Designing an antibody against CutA

The target is the divalent-cation tolerance protein CutA from the Bacteroidota/Chlorobiota group: MEKNQDLQIVFVTTNHYENASMMARNIISEQLAACCSVVPNVTSFYNWEEKLIENNEYMMIIKTTAEKLNDLENRIQQLHEYEIPEIIAIPASSVSLSYLNWMNRVLPSNDNNL

Starting antibody, numbered sequentially along its heavy (H:) and light (L:) chains: VH: DVQLQESGPSLVKPSQTLSLTCSVTGDSVTRQKWSWIRKFPGNRLEYMGYVQSGRNNVYNPSLKSRISITRDTSKNQYYLDLNSVTTEDTATYYCANHMGYYWGQGTLVTVSA VL: DIVLTQSPATLSVTPGNSVSLSCRASQSVNMNVHWYQQKSHESPRLLIKYANTLSSGIPSRFSGSGSGTDFTLSINSVETEDFGMYFCQQLYSPLHTFGGGTKLEIK

Modelled complex:
């Protein structure tokens, strides 16, 4: 396992599979993320305008790099139907070397695209 | 069940401000992005823009200096203001959510002297 | 602006026959295309979401296909209630745009 300062795991939730699938297709094709997994049957509990909301959702688990985070967030904000979508990033502390190499190959740095 | 209803004047004079209200039921005006769309005579649809919080609203560049979309969370309503109208702004105006799942009935606004 | 070009402008068909309507985008929009039906004096009715997903309550004779720049709405065995205007919409950019529409009319 390689110690990593660059790999980010981003969580996003949405109401419908087709919204998650649409966002995944766009962020992958636009090289904002290397991989996106969609987890069904997520029950979310939260307060909204002083009401407790219970909602069945889909969770996107997105793998990207720190360089891409701001553009990824902006793109998800544009594509997401909710005004305040859940978008949370955490750094991966370690990653296998082969996976990291694959990610760097599919998500070249902006400098590498010169 | 999300329902949208437009309200406002059906006749506006040139150079005035067109002001419309959309009443939202079945969802909060703060949970989604809410838009205005208009249909001109001749069946051309134009996406006018949408309101959001925490980020700038998105407006059609052809309307950018004249359009304002705002909302009132206490009334669960959002609004269209279109300044300095001309007869070319005669159209049926629809409120809708940003993704186009829900539409109001539409309201015809005629701009004439 | 992303321009959507719908063709044909008018399509005349005998009920019971099948038709295909075209929507072409000026740049790739991936699968971010909706299709709407609009009859006289009604609001648009969402038929197809994201190129190929049938909207709830829409008859299965409607289907959508395509990606990138070329999109097709298909109506299998057209019924008399299907006559009206059909619009495509791209949702790829923050500012959505619509096609010019195709009028489906009785032959």
């Amino acid at each position: 396992m390689e110690k990593n300062q660059d790999l980010q795991i981003v969580f996003v939730t949405t109401n419908h599979y087709e919204n998650a699938s649409m966002m995944a297709r766009n962020i992958i094709s636009e090289q904002l993320a290397a991989c996106c997994s969609v987890v069904p049957n997520v029950t979310s509990f939260y307060n909204w305008e002083e009401k407790l909301i219970e909602n069945n959702e889909y969770m996107m688990i997105i793998k990207t790099t720190a360089e891409k985070l701001n553009d990824l967030e902006n793109r998800i904000q544009q594509l997401h139907e909710y005004e305040i979508p859940e978008i949370i990033a955490i750094p991966a502390s370690s990653v296998s070397l082969s996976y990291l190499n694959w990610m760097n190959r599919v998500l070249p740095s902006n400098d590498n695209n010169l | 069940d999300v329902q949208l209803q437009e309200s406002g004047p059906s006749l506006v004079k040139p150079s005035q401000t067109l002001s419309l209200t959309c009443s939202v039921t079945g969802d909060s005006v703060t949970r989604q992005k809410w838009s205005w769309i208009r249909k001109f005579p001749g069946n051309r649809l134009e996406y006018m823009g949408y309101v959001q919080s925490g980020r700038n609203n998105v407006y059609n560049p052809s309307l950018k200096s004249r359009i304002s979309i705002t909302r009132d969370t206490s009334k669960n309503q959002y609004y269209l203001d279109l300044n300095s109208v001309t007869t070319e702004d005669t159209a049926t105006y629809y409120c809708a959510n940003h993704m186009g799942y829900y539409w109001g009935q539409g309201t015809l606004v005629t701009v004439s002297a | 602006d992303i321009v959507l070009t719908q063709s044909p402008a008018t399509l005349s068909v005998t009920p019971g026959n099948s038709v295909s309507l075209s929507c072409r985008a000026s740049q790739s929009v991936n699968m971010n295309v909706h299709w709407y039906q609009q009859k006289s004096h009604e609001s648009p009715r969402l038929l197809i979401k994201y190129a190929n997903t049938l909207s709830s309550g829409i008859p299965s004779r409607f289907s959508g296909s395509g990606s990138g720049t070329d999109f097709t709405l298909s109506i299998n065995s057209v019924e008399t209630e299907d006559f009206g205007m059909y619009f495509c919409q791209q949702l790829y950019s923050p500012l959505h745009t619509f096609g010019g529409g195709t009028k489906l009319e009785i032959k």

All structures and binding outcomes here are predictions, with no measurements behind them.

1. Problem: L:Asn32 in CDR-L1 hydrogen-bonds to target Asn26, and L:Tyr92 in CDR-L3 to target Glu30 and, through its own backbone, Arg75. What does L:Asn32Asp/L:Tyr92Trp do? Solution: The modelled interface improves, making this the best design so far. The same bonds persist, so contacts explain neither the gain nor which mutation supplies it.

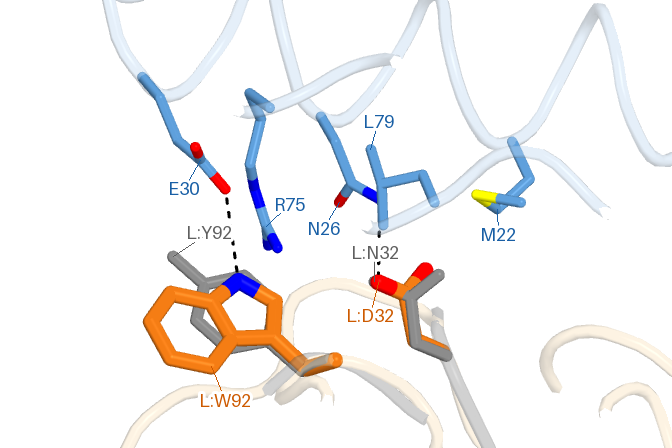
L:Asn32Asp/L:Tyr92Trp near target Asn26, Glu30 and Arg75, with old side chains gray, new ones orange and target residues blue. Here and below, any dashes link polar atoms that lie close in one sampled model; the discussion ignores those that don't recur across predictions.

2. Problem: L:Trp92 bonds to Glu30 and Arg75 (unprefixed residues are the target's). How does L:Trp92Asp fare? Solution: Binding is less likely, by the model, and tryptophan stays. Aspartate forms a salt bridge with Arg75 but lies near Glu30, while hydrogen bonds to Asn19 vanish elsewhere. Repulsion between the acids probably outweighs the bridge.

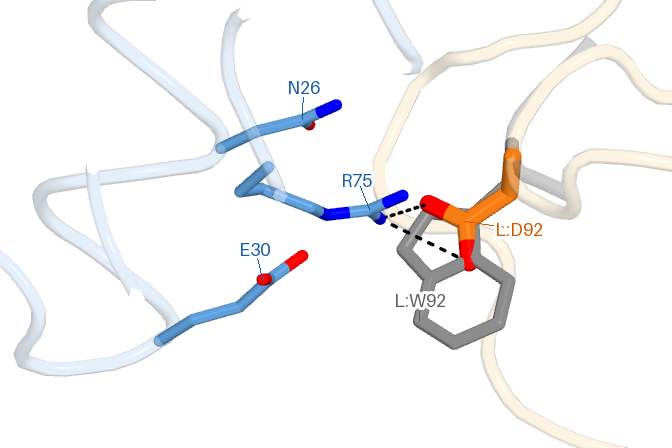
L:Trp92Asp with target Asn26, Glu30 and Arg75.

3. Problem: What if L:Trp92Phe replaces the ring that bonds to Glu30? Solution: The modelled interface holds level, and the mutation is not kept. Only the backbone bond to Arg75 remains, suggesting that an aromatic ring suffices without the Glu30 bond.

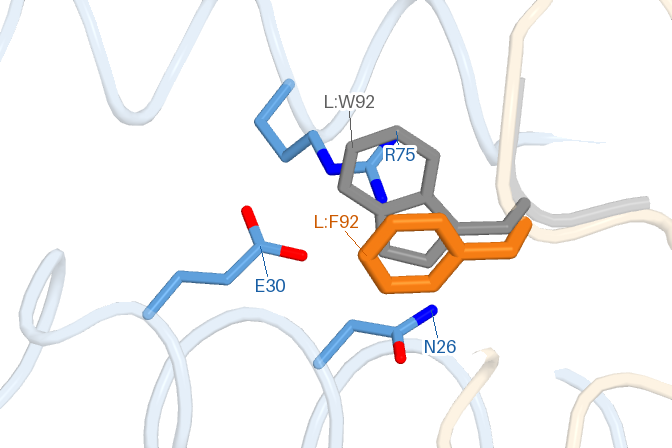
L:Trp92Phe with target Asn26, Glu30 and Arg75.

4. Problem: H:Arg31 in CDR-H1 bonds to Tyr46, rests against it and Trp48, and pairs backbones with Glu83, which H:Gln52 in CDR-H2 only grazes. What follows from H:Arg31Met/H:Gln52His? Solution: Predicted binding is about the same, so neither is adopted. Methionine loses Tyr46 but keeps the other contacts, and histidine bonds to the Glu83 backbone. These changes may cancel, or both may matter little.

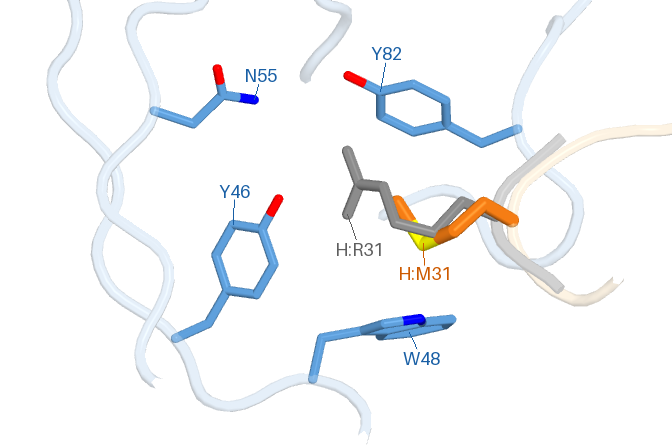
H:Arg31Met with target Tyr46, Trp48 and Tyr82.

5. Problem: H:Gln52 skims Glu83, while L:Tyr50 in CDR-L2 lies against Glu18 and Met22 and bonds to Asn19. What about H:Gln52Lys/L:Tyr50Arg? Solution: The modelled interface deteriorates, and the pair is dropped. The antibody shifts, breaking H:Lys33's bonds to the Gln77 and His80 backbones. Lysine still only skims Glu83; arginine leaves Glu18 and Asn19 and nears Arg75. Like-charge repulsion may contribute, though neither mutation is tested alone.

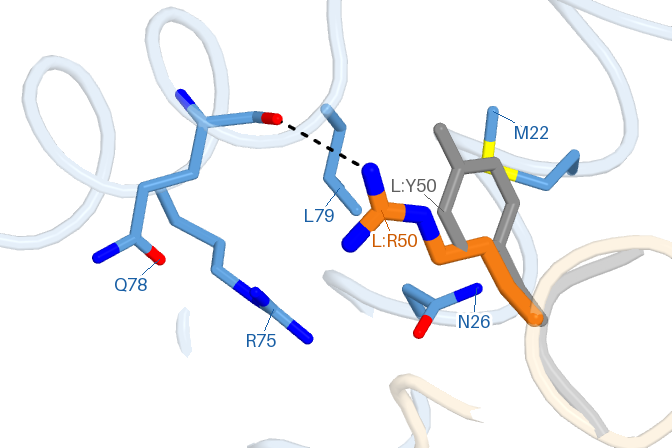
L:Tyr50Arg with target Met22, Arg75, Gln78 and Leu79, the old binder laid onto the new pose.

6. Problem: H:Ser28 in CDR-H1 hydrogen-bonds to Glu49. Does H:Ser28His change anything? Solution: By the model, binding is about as likely, and serine remains. Histidine settles against Trp48 and Glu49, apparently trading the bond for packing of similar value.

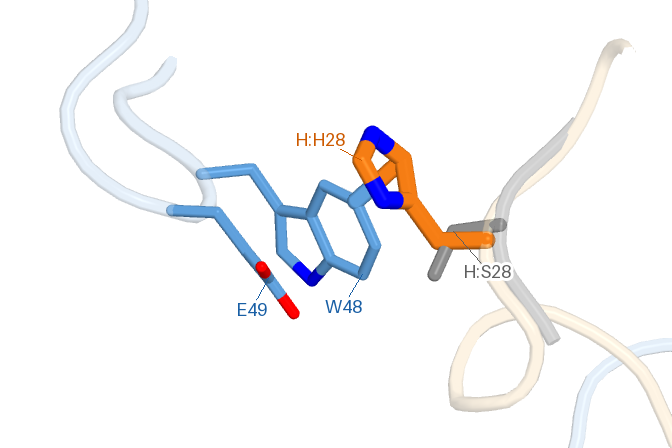
H:Ser28His with target Trp48 and Glu49.

7. Problem: H:Gln32 in CDR-H1 brushes Glu81 and Glu83, and L:Asp32 bonds to Asn26. What comes of H:Gln32Gly/L:Asp32Asn? Solution: This variant is less likely to bind, by the model, and is set aside. Glycine remains marginal, while asparagine keeps the bond and meets Met22. The contacts show no clear cause; a looser heavy-chain loop or the lost charge could be responsible.

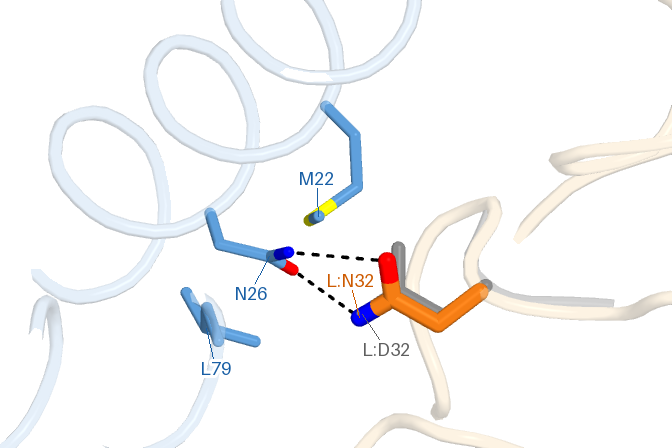
L:Asp32Asn with target Met22, Asn26 and Leu79.

8. Problem: H:His98 in CDR-H3 makes only glancing contact with Gln78. What is the effect of H:His98Phe? Solution: The model finds binding more likely, and this becomes the best design so far. Phenylalanine packs against Glu81 in a target loop, where its nonpolar ring plausibly covers the hydrocarbon part of the side chain.

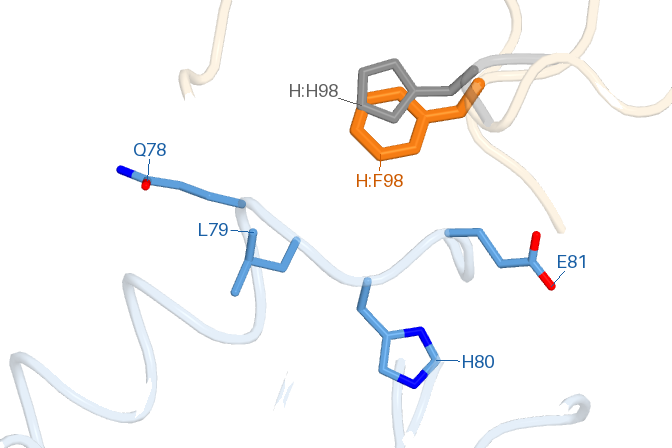
H:His98Phe with target Gln78, Leu79, His80 and Glu81.

9. Problem: L:Met31 in CDR-L1 leans on Arg25, and L:Tyr50 contacts Glu18, Asn19 and Met22. How does L:Met31Tyr/L:Tyr50His compare? Solution: The modelled interface is essentially unchanged, and the pair is not retained. Both replacements reproduce the old contacts along this helix, probably because tyrosine can also lie along arginine, and histidine still offers a hydrogen-bonding ring.

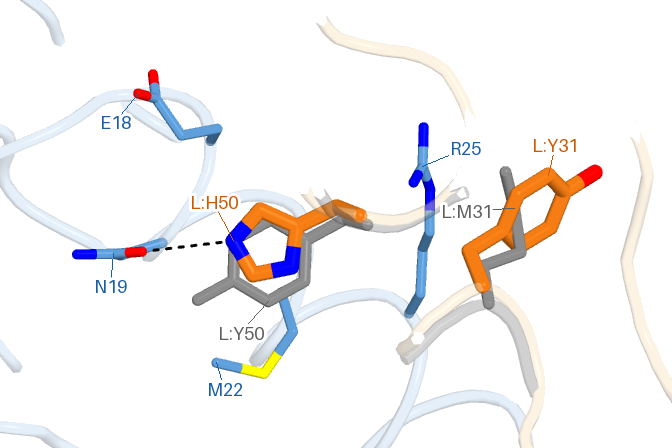
L:Met31Tyr/L:Tyr50His with target Glu18, Asn19, Met22 and Arg25.

10. Problem: H:Phe98 rests on Glu81, and L:Leu91 in CDR-L3 just reaches Leu79. What happens with H:Phe98Ile/L:Leu91Tyr? Solution: Binding becomes far less likely, by the model, and both are discarded. No reliable pose emerges, so this round cannot separate losing one ring from adding another.

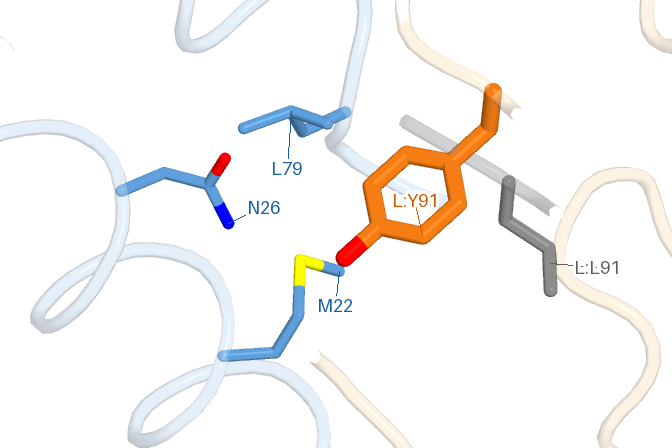
L:Leu91Tyr with target Met22, Asn26 and Leu79.

11. Problem: H:Phe98 packs against Glu81, while L:Asn30 in CDR-L1 bonds to Asn26 and Ser29. Where does H:Phe98Leu/L:Asn30Tyr lead? Solution: The modelled interface deteriorates sharply, and the pair is rejected. The antibody cannot be placed with confidence. Tyrosine may be too large for asparagine's polar site, but leucine could also be responsible.

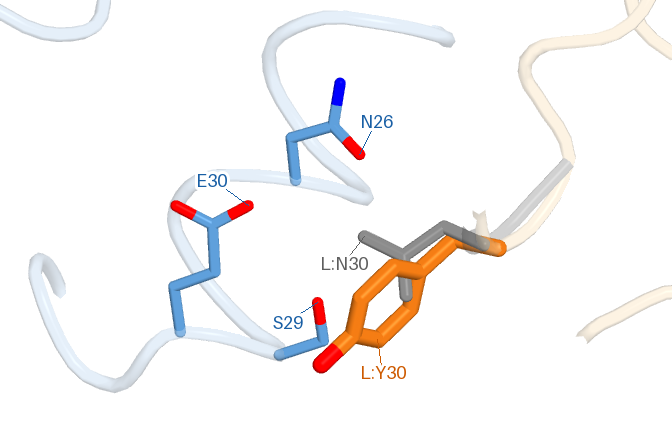
L:Asn30Tyr with target Asn26, Ser29 and Glu30, the variant laid onto the earlier design's pose.

12. Problem: L:Leu91 hardly touches Leu79. What does L:Leu91Tyr do alone? Solution: It makes binding much less likely, by the model, so leucine stays. Tyrosine presses on Met22, L:Met31 loses Arg25, and L:Tyr50 loses Glu18 and Asn19. The bulkier ring seems to displace its neighbours, which could also account for round 10.

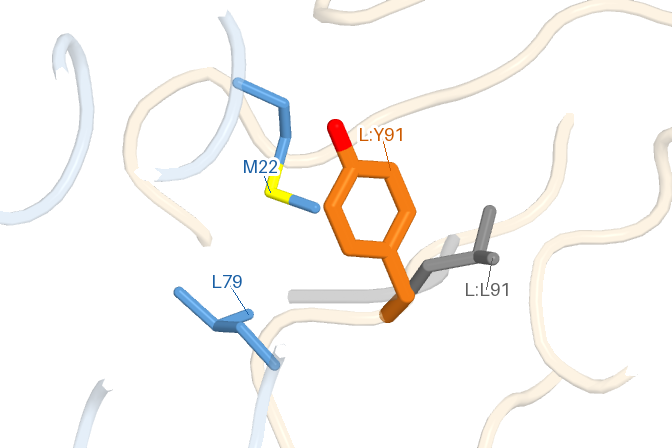
L:Leu91Tyr with target Met22 and Leu79.

13. Problem: With H:Phe98 against Glu81 and L:Asp32 bonded to Asn26, what does H:Phe98Tyr/L:Asp32Leu bring? Solution: The modelled interface deteriorates greatly, and neither is kept. Tyrosine only brushes Gln78 and His80. Leucine packs among Met22, Asn26 and Leu79 but cannot make aspartate's hydrogen bond, and L:Trp92 loses its bond to Glu30. Either mutation may be costly.

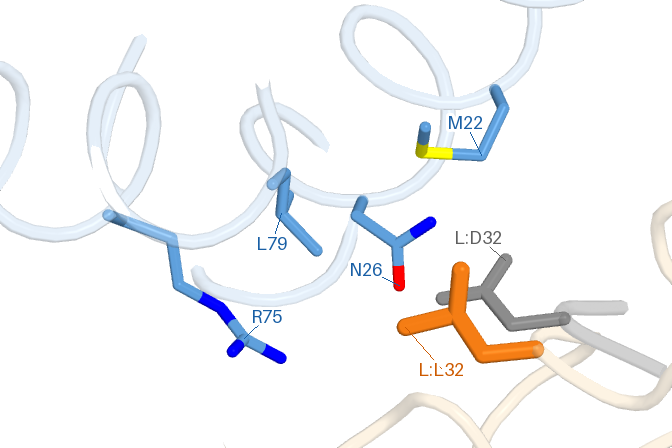
L:Asp32Leu with target Met22, Asn26, Arg75 and Leu79.

14. Problem: How does L:Asp32Gln affect the site that bonds to Asn26? Solution: By the model, binding is far less likely, so aspartate remains. Glutamine keeps the bond and reaches Met22, but H:Phe98 loses Glu81 and L:Trp92 its Glu30 bond. Hydrogen bonding alone seems insufficient; short length or negative charge probably matters too.

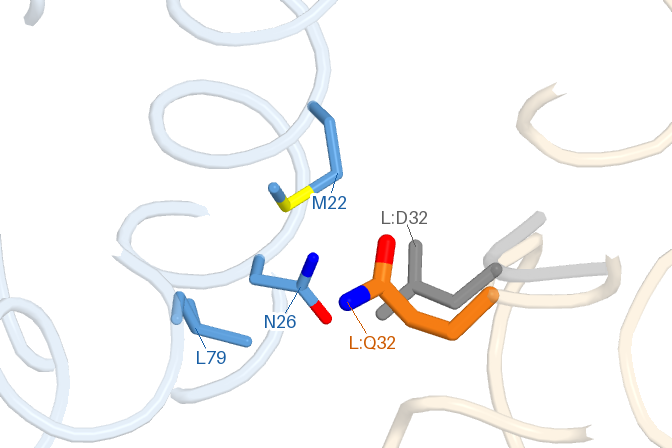
L:Asp32Gln with target Met22, Asn26 and Leu79.

15. Problem: And if L:Asp32Tyr replaces that same partner of Asn26? Solution: The modelled interface deteriorates severely, and the mutation is dropped. There is no dependable pose to inspect, but the result fits a site that prefers a small acid.

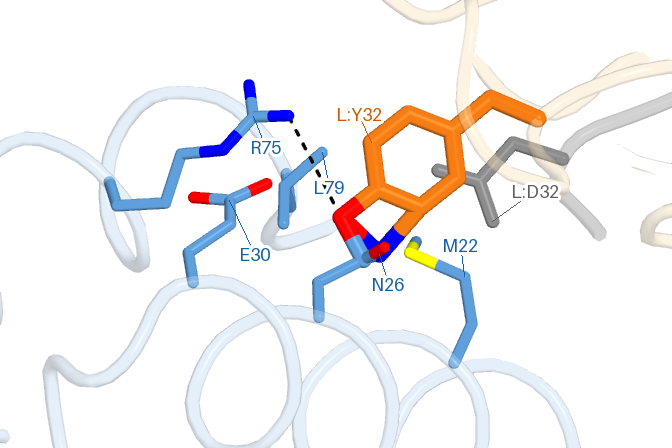
L:Asp32Tyr with target Met22, Asn26, Glu30, Arg75 and Leu79.

16. Problem: H:Arg31 contacts Tyr46, Trp48 and the Glu83 backbone. What does H:Arg31Ser do? Solution: Predicted binding hardly moves, and arginine is retained. Serine keeps only the backbone bond, and H:Tyr101 loses its packing on His16. As with methionine in round 4, the backbone appears to matter more than the side chain.

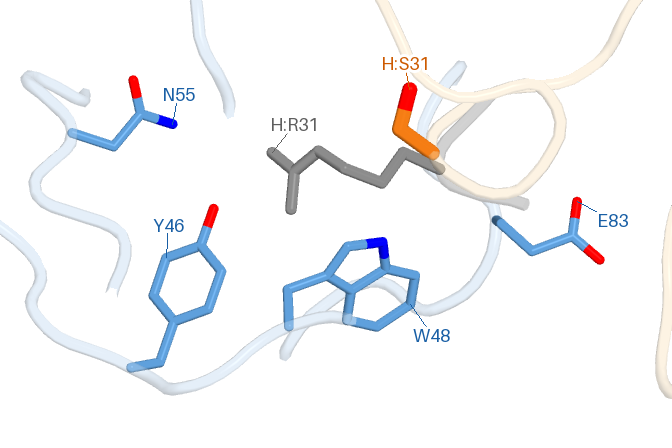
H:Arg31Ser with target Tyr46, Trp48 and Glu83.

17. Problem: L:Thr53 in CDR-L2 has no lasting target contact. What results from L:Thr53Val? Solution: The modelled interface improves, and valine is kept. It swaps a hydroxyl for a methyl and only grazes Glu18, too little contact to explain the gain.

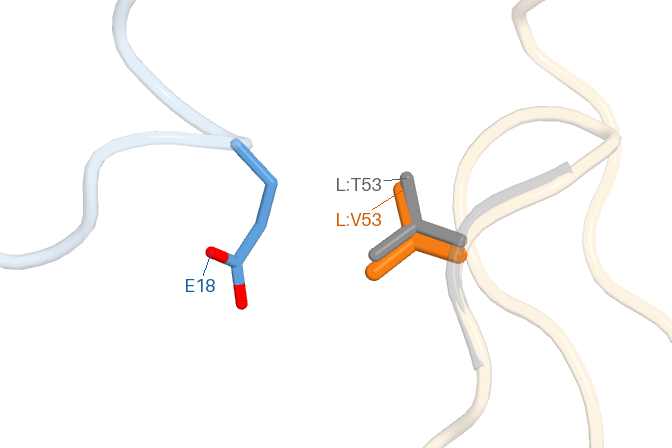
L:Thr53Val with target Glu18.

The best design overall carries H:His98Phe/L:Asn32Asp/L:Thr53Val/L:Tyr92Trp and is far more likely to bind than the start, by the model. Its sequence: VH: DVQLQESGPSLVKPSQTLSLTCSVTGDSVTRQKWSWIRKFPGNRLEYMGYVQSGRNNVYNPSLKSRISITRDTSKNQYYLDLNSVTTEDTATYYCANFMGYYWGQGTLVTVSA VL: DIVLTQSPATLSVTPGNSVSLSCRASQSVNMDVHWYQQKSHESPRLLIKYANVLSSGIPSRFSGSGSGTDFTLSINSVETEDFGMYFCQQLWSPLHTFGGGTKLEIK

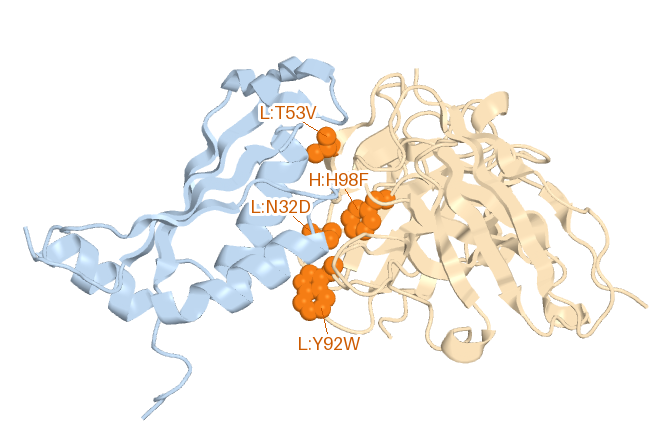
The final complex, with the target pale blue, the binder pale orange and side chains that differ from the start as orange spheres.

Against the target's helix from Glu18 to Glu30, the predictions favor a small acid at L:32 bonding to Asn26, an uncharged aromatic at L:92 beside Glu30 and Arg75, and a hydrogen-bonding ring at L:50 facing Glu18, Asn19 and Met22. They also prefer valine to threonine at L:53. In the final model, L:Asn30 bonds to Asn26 and Ser29, and L:Lys49 forms a salt bridge with Glu18.

At the His80–Glu83 loop, they favor phenylalanine at H:98 for packing. H:Lys33 bonds to the target backbone there, while H:Ser53, H:Arg71 and the H:31 backbone hold Glu83; H:Lys33, H:Ser53 and H:Arg71 were never varied. The side chains at H:28 and H:31 appear tolerant of change. The predictions argue against a longer, uncharged side chain at L:32, a bulky ring at L:91 and an acid at L:92.